# Fitting an antibody to a bacterial GIY-YIG domain

A site that mixes nonpolar side chains, charged groups and exposed backbone poses a chemical problem: a binder must cover the greasy parts without stranding polar groups away from water. Here the target is a bacterial GIY-YIG domain-containing protein, the site spans helices, strands and a loop, and the binder is an antibody Fv. All structures and binding outcomes below are computed predictions, not laboratory measurements.

Target sequence: MTCFVYVLGSAGKARYLTYVGWTLDVERRLAQHNNGSGARSTRGRNWILLHVEQYATRQEAMSREWHLKRDRAFRKSLVRRATAAANISAPHSGTDC

Starting design: VH: EVKLLESGPGLVQPSQTLSLTCTVSGFSSKNNDDSWVRQPPGKGLEWIAAINSTGFIFYNSALKSRLSINRDTSKSQVFLKMNSLQTEDTAIYFCTRNSMVLDEDYWGPGTMVTVSS VL: DIQMTQSPPSLSASLGDKVTITCQASQDIYIFLAWYQQKPGKAPRQLIRYASRLVLGTPSRFSGSGSGRDFSFSISNVASEDIASYYCLQDLVIQTFGAGTKLEIK

Folding the sequences together gives this model.
């Protein structure tokens, strides 16, 4: 069984927010956060995935989630990278074939 | 099982345009960073271009004026075009995918592109 | 662009040795540095990301450290299967590889 710890980011007018969680299914959990059925604190915002770590056990994932929630420097670094990426390039959509 | 496979012309002449396709199979999740990396024979790795999971595009600044990267998620394909080829563009070209949702890094076997008259 | 200065360009080691490779970034890249292994004729394989976090499946004799501009990568108890070239990669903004280090076993 593979468990995941993840960090989400959400840009806002006043500040950039992060959210830390763990799950068995990152893609489904991200969708839940973005449709308002995730967590109370994530409602009403658009979230992107900033970081994921995989673990073999729930115990390892829950322990890492606990530490990541308290590691502001790491989360700040993730936000800096996300912000830097947005400032350099614009989204590119469409098919080229 | 996830597989990436590059396809391209093999041999091209100087001044022509290189078109490469990376086809990804055995993979259905979203939130992927896709990149192209090249390696001239006997030399090191050189990152060329990327499309990240949110659709932002990045180019190696030395090559930027000659490059175009695109992605068709419905076909699970990533494309690279490089204009005005020169002999120094001879290299093995790799596509690579980082899956954020799986926390995994995937590489194709590479395709050799030789630019020669 | 961010330049990565990797040292040394080559290493020769005996089995069981500890070897260390360094990379220096031209500017602060925080923790956004990865280490790759490439065996002859093969595609590169990521061993470490975020300066020190081992990718799942990376043997524990591999380690990474550093932040900011100065990073190091070490192999303890070098084995014959470690014959490869090793590259650092910064991925803060626009990725840049170091020049690589070729490891040979005596």
């Amino acid at each position: 069984m593979t468990c995941f710890v993840y960090v989400l980011g959400s840009a806002g007018k006043a500040r950039y927010l992060t959210y830390v969680g763990w799950t068995l299914d990152v893609e489904r959990r991200l969708a839940q956060h973005n449709n308002g059925s995730g967590a109370r604190s994530t409602r009403g915002r658009n979230w992107i995935l900033l970081h994921v770590e995989q673990y073999a056990t729930r115990q390892e994932a829950m322990s890492r989630e606990w530490h990541l929630k308290r590691d502001r420097a790491f989360r700040k670094s993730l936000v800096r990278r996300a912000t830097a990426a947005a400032n350099i390039s614009a989204p590119h959509s469409g098919t080229d074939c | 099982e996830v597989k990436l496979l590059e396809s391209g012309p093999g041999l091209v002449q100087p001044s022509q345009t290189l078109s490469l396709t990376c086809t990804v199979s055995g993979f259905s999740s979203k939130n992927n960073d896709d990149s192209w990396v090249r390696q001239p024979p006997g030399k090191g790795l050189e990152w060329i271009a990327a499309i990240n999971s949110t659709g932002f595009i990045f180019y190696n600044s030395a090559l930027k004026s000659r490059l175009s990267i695109n992605r068709d998620t419905s076909k699970s394909q990533v494309f690279l075009k490089m204009n005005s080829l020169q002999t120094e563009d001879t290299a093995i070209y790799f596509c690579t995918r980082n899956s954020m949702v799986l926390d995994e890094d995937y590489w194709g076997p590479g395709t050799m592109v030789t630019v020669s008259s | 662009d961010i330049q990565m200065t990797q040292s040394p360009p080559s290493l020769s080691a005996s089995l069981g040795d500890k070897v260390t490779i360094t990379c220096q970034a031209s500017q602060d890249i925080y923790i956004f540095l990865a280490w790759y292994q490439q065996k002859p004729g093969k595609a590169p394989r990521q061993l470490i990301r975020y300066a020190s976090r081992l990718v799942l499946g990376t043997p524990s004799r591999f380690s990474g450290s550093g932040s900011g501009r100065d990073f190091s990568f070490s192999i303890s108890n070098v084995a014959s299967e470690d014959i490869a070239s090793y590259y650092c990669l910064q991925d803060l903004v626009i990725q840049t590889f170091g020049a690589g280090t070729k490891l040979e076993i005596k």

Numbering is sequential along each chain. Binder residues carry VH or VL, and unprefixed residues belong to the target. Each variant is compared with the parent sequence, the best design so far.

## The helical face and the strands

Against the target, the VL F32V + VL Y50P variant is predicted to perform far worse than the parent sequence. In the parent, VL F32 lies against helix residues S77, L78 and R81, while VL Y50 rests on strand residue H51 and hydrogen-bonds to H51 and R81. The variant has no reliable pose. Losing both rings plausibly removes support from both surfaces, though the swaps cannot be judged separately.

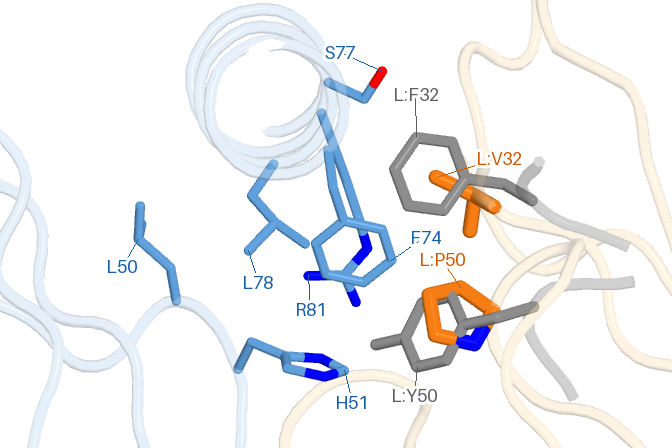
VL Y50P and VL F32V near H51, S77, L78 and R81, with old side chains gray, new ones orange and target residues blue. Throughout, dashed lines are the polar contacts of just the one model drawn; the description keeps to bonds found in a majority of the models.

If VH L102R + VH E104L goes ahead, the parent sequence is expected to remain the better binder. The VH L102 backbone hydrogen-bonds to Q54, but arginine only grazes that residue, and leucine at VH 104 finds no lasting partner. VH D103 also loses its bond to the Q54 backbone, suggesting that CDR-H3 sits less well along the strand.

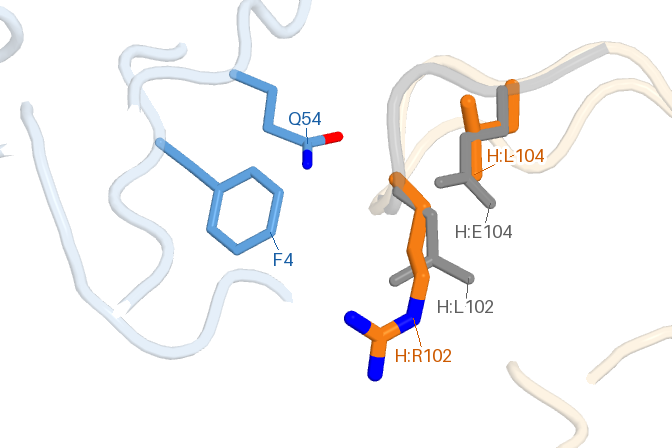
VH L102R and VH E104L with target F4 and Q54.

Given VH E104D + VL F32N, the binder will likely bind far worse. No dependable pose emerges. VH E104 hardly reaches Q54, so suspicion falls on the small, polar asparagine, which is ill suited to covering L78 as phenylalanine does.

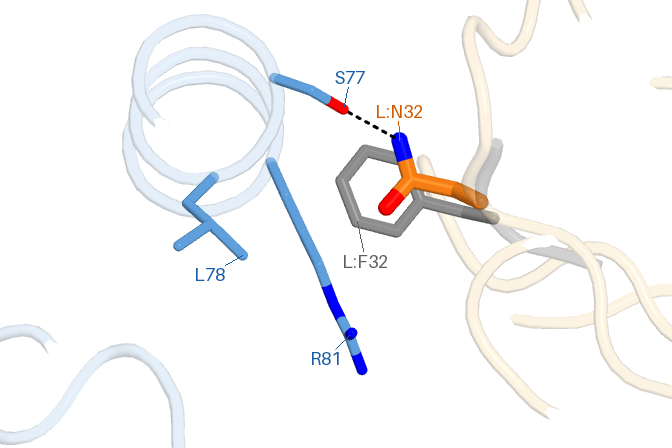
VL F32N beside target S77, L78 and R81.

## The target loop and the helix before it

Here VH F56I + VH I57K keeps predicted binding steady. VH F56 spans A85, A86 and S89, whereas isoleucine reaches only S89, and lysine gives up the contact of VH I57 with H92. These CDR-H2 side-chain contacts appear dispensable, so the parent stays.

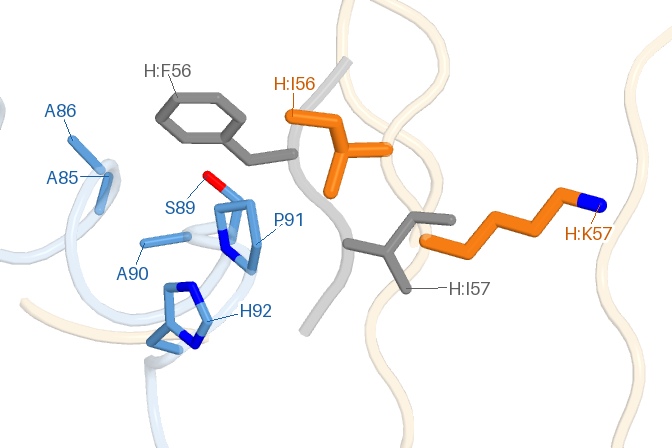
VH F56I and VH I57K near target A85, A86, S89 and H92.

The VL F32D + VL V93M variant is modelled as performing worse than the parent sequence. Aspartate hydrogen-bonds to S77 and forms salt bridges with R80 and R81, but leaves L78 uncovered. Methionine keeps the contact of VL V93 with A84 and drops I88. The pose shifts, pulling VH M100 off L49 and L50. The new charge pairs apparently cannot repay the lost packing.

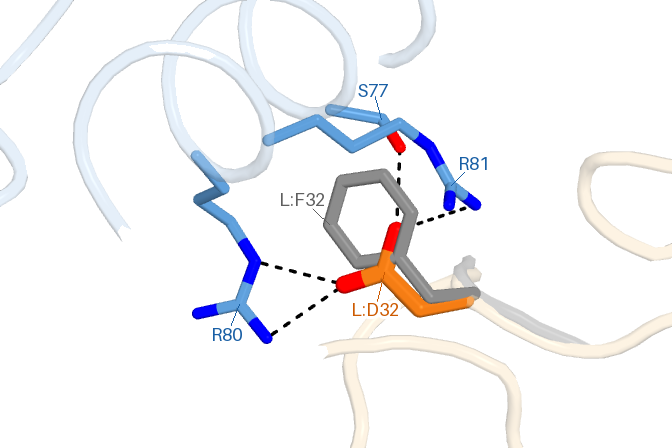
VL F32D with target S77, R80 and R81, the old binder laid onto the new pose.

With VH F56Q + VH I57K, the variant is expected to match the parent sequence. Neither new side chain holds on to the target, so the contacts with A85, A86, S89 and H92 lapse at these positions. Both long polar residues can presumably face water at little cost. The parent is kept.

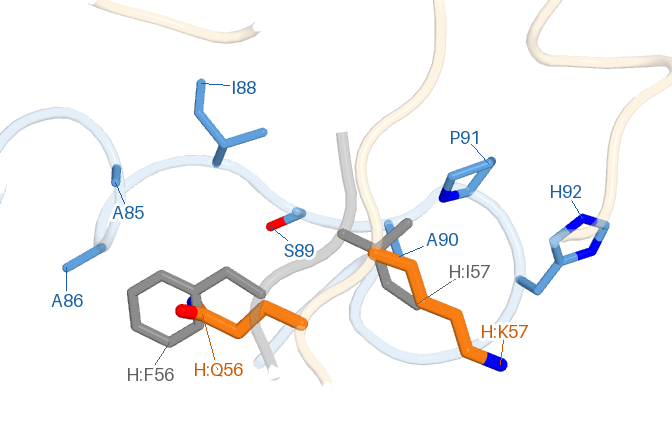
VH F56Q and VH I57K near target A85, A86, S89 and H92.

## CDR-H3 and the surrounding loops

If the binder receives VH V101N + VL Y50V, it will likely bind far worse. The model cannot place it with confidence. Asparagine puts an amide where VH V101 meets nonpolar V26, and valine lacks the ring and hydroxyl that VL Y50 offers H51 and R81. Either change could be responsible.

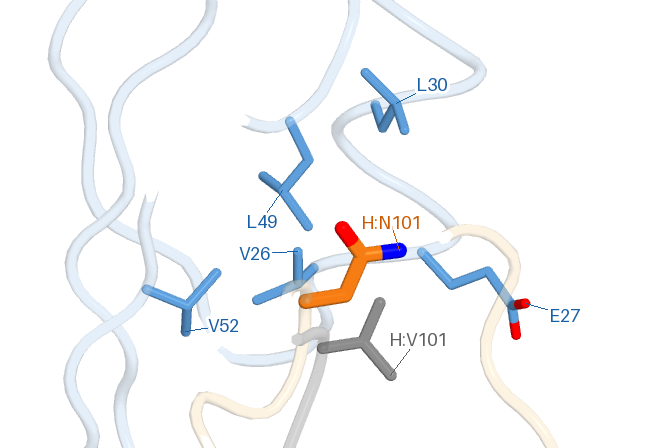
VH V101N near target V26, E27, L30, L49 and V52, the variant laid onto the earlier design's pose.

VH N31V + VL Y30Q leaves computed binding about level. Valine settles against L49, which asparagine only brushes. Glutamine keeps the contact of VL Y30 with R80 and adds a hydrogen bond to S77. The added contacts bring no evident gain, and neither swap is retained.

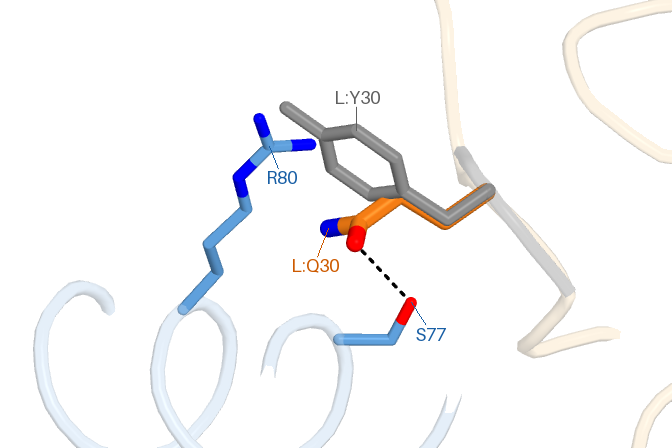
VL Y30Q with target S77 and R80.

The VH S29A + VH I57S variant is predicted to perform on par with the parent sequence. VH 29 only skims E27 as either serine or alanine. Serine at VH 57 loses H92, again suggesting that this contact contributes little. The parent stands.

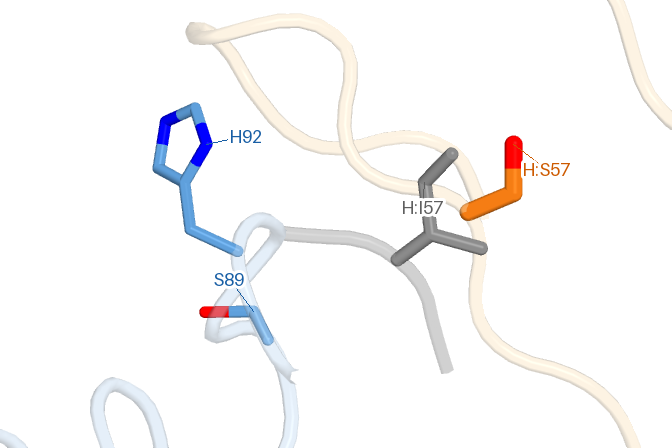
VH I57S near target S89 and H92.

If VH F56Q + VH D103N goes ahead, the parent sequence is predicted to be outperformed, and both swaps carry forward. Glutamine keeps only S89 from the phenylalanine's contacts. VH D103 lies against V52 and E53 and bonds to the Q54 backbone, whereas asparagine bonds to the V52 backbone. VH M100 also gains H51. An amide can donate a hydrogen bond and avoids placing a negative charge beside E53. That may explain the gain, since VH F56Q brought none in its earlier pairing, but neither swap is tested alone.

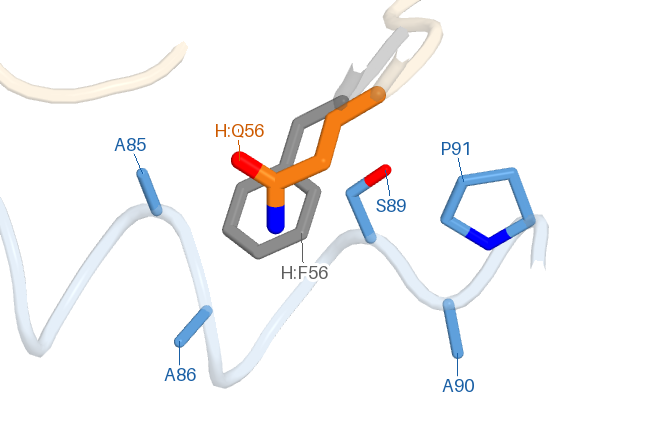
VH F56Q near target A85, A86, S89, A90 and P91.

Given VH V101L + VL F32T, the binder is expected to bind far worse than the new parent. No trustworthy pose remains. VH V101 now touches F4 as well as V26, and leucine preserves its nonpolar character. Threonine is the more drastic change, probably too short to span S77, L78 and R81.

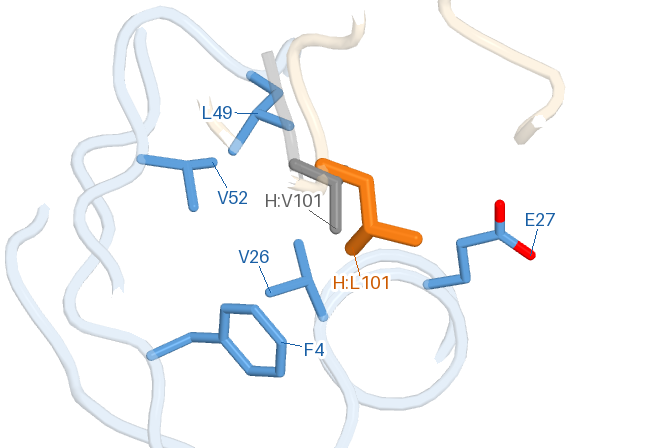
VH V101L near target F4, V26, E27, L49 and V52.

## The helix, the loop and the nonpolar patch

Here VH Q56L + VL L92F raises predicted binding, and the pair enters the parent sequence. Leucine at VH 56 touches S89, just as glutamine does. VL L92 reaches only R81, but phenylalanine spreads across R80, R81 and A84. A flat ring suits the hydrocarbon stems of arginines, making this the likelier source of the gain, although the swaps arrive together.

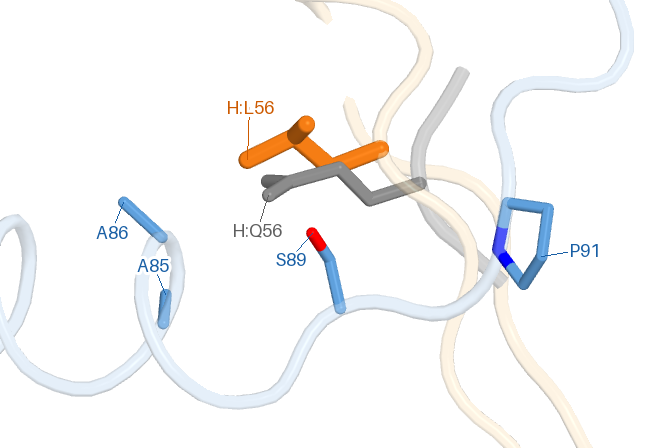
VH Q56L near target A85, A86, S89 and P91.

In the model, the VH N31L + VH V101L variant performs about as well as the parent sequence, which stays. Leucine at VH 31 adds E27 to the existing L49 contact. Leucine at VH 101 preserves the packing on F4 and V26 and the backbone bond to Q54, while VH M100 loses H51 and V52. This tolerance points to VL F32T as the likely cause of the earlier large loss.

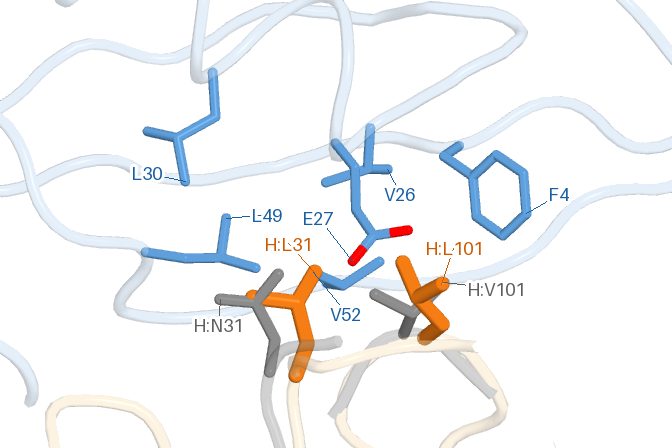
VH V101L and VH N31L near target F4, V26, E27, L30 and L49.

If VH I57K + VL F32Y goes ahead, the parent sequence is expected to be the stronger binder. In this parent, VH I57 pairs backbone to backbone with A90 and leans on A90 and S93. Lysine keeps only the backbone bond. Tyrosine retains the phenylalanine's contacts and adds hydrogen bonds to S77 and the L78 backbone, yet VH M100 slips off L50 and H51. Accommodating the hydroxyl may disturb the wider fit, though the lysine could share the blame.

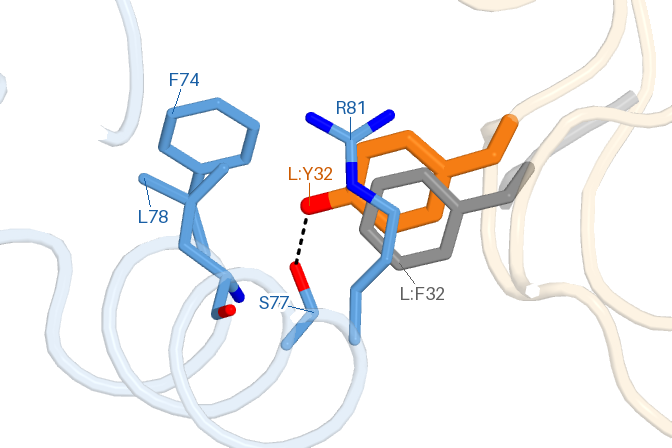
VL F32Y with target F74, S77, L78 and R81.

With VH V101L + VL I94L, the binder will likely bind no differently, so the parent is unchanged. Leucine at VH 101 holds V26 and the Q54 bond but lets go of F4. VL 94 touches I88 as either isomer. Both positions seem to accept a similar aliphatic side chain.

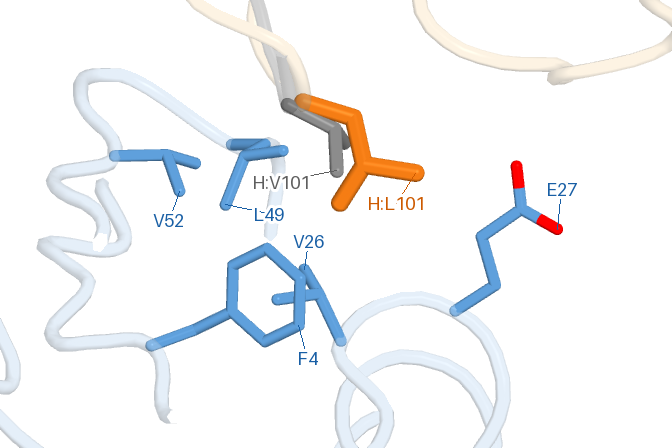
VH V101L beside target F4, V26, E27, L49 and V52.

VH N31L + VH I57L holds predicted binding steady and is not adopted. VH 31 trades L49 for E27 and L30. VH 57 keeps its backbone bond to A90 while its side chain moves from A90 and S93 to H92. Contacts appear to be exchanged without net benefit.

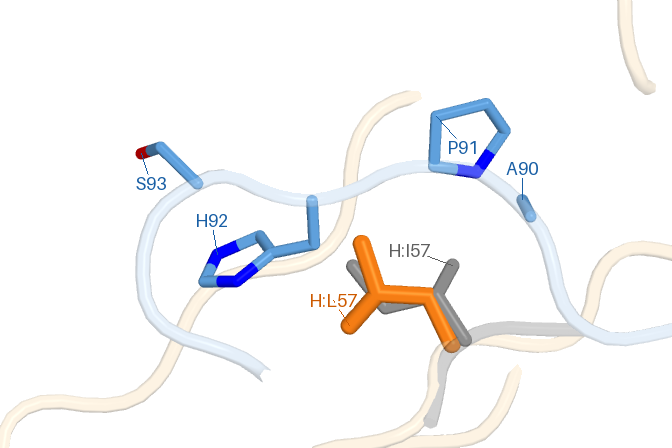
VH I57L near target A90, P91, H92 and S93.

The VH I57N + VH N103Y variant is predicted to perform worse than the parent sequence. Asparagine at VH 57 loses the A90 bond and only skirts the loop. Tyrosine loses the bond from VH N103 to the V52 backbone, perhaps because its ring is too bulky there. Either loss could account for the decline.

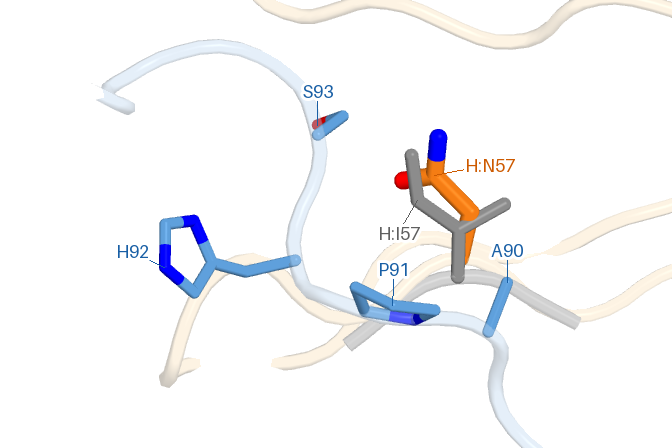
VH I57N beside target A90, P91, H92 and S93.

## What this target wants

The best design carries VH F56L + VH D103N + VL L92F. It is predicted to bind far better than the starting design, with a confidently modelled interface.

Final design: VH: EVKLLESGPGLVQPSQTLSLTCTVSGFSSKNNDDSWVRQPPGKGLEWIAAINSTGLIFYNSALKSRLSINRDTSKSQVFLKMNSLQTEDTAIYFCTRNSMVLNEDYWGPGTMVTVSS VL: DIQMTQSPPSLSASLGDKVTITCQASQDIYIFLAWYQQKPGKAPRQLIRYASRLVLGTPSRFSGSGSGRDFSFSISNVASEDIASYYCLQDFVIQTFGAGTKLEIK

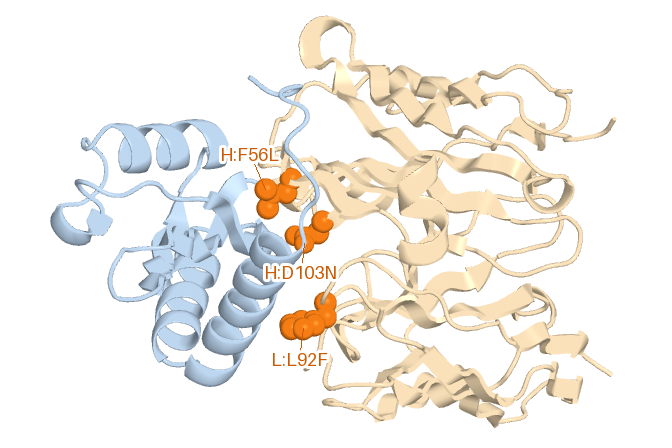
The final complex, with the target pale blue, the binder pale orange and side chains that differ from the start as orange spheres.

On the helical face, the predictions favor phenylalanine at VL 32, over S77, L78 and R81, and at VL 92, over R80, R81 and A84. VL D91 supplies a salt bridge to R81, and tyrosine at VL 50 links H51 with F74.

Along the strands, they favor backbone hydrogen bonds from CDR-H3 to Q54 and a small neutral amide at VH 103 facing the V52 backbone. VH M100 covers L49 through V52, and VH 101 accepts valine or leucine beside V26.

VH 31, 56 and 57 are more permissive, although the best design pairs the VH 57 backbone with A90.

The changes to avoid, each seen only alongside another swap, are replacing VL F32 (even with tyrosine), removing the VL Y50 ring, and placing arginine at VH 102 or tyrosine at VH 103. On this surface, the predictions favor preserving nonpolar packing and backbone pairing over adding polar side-chain contacts.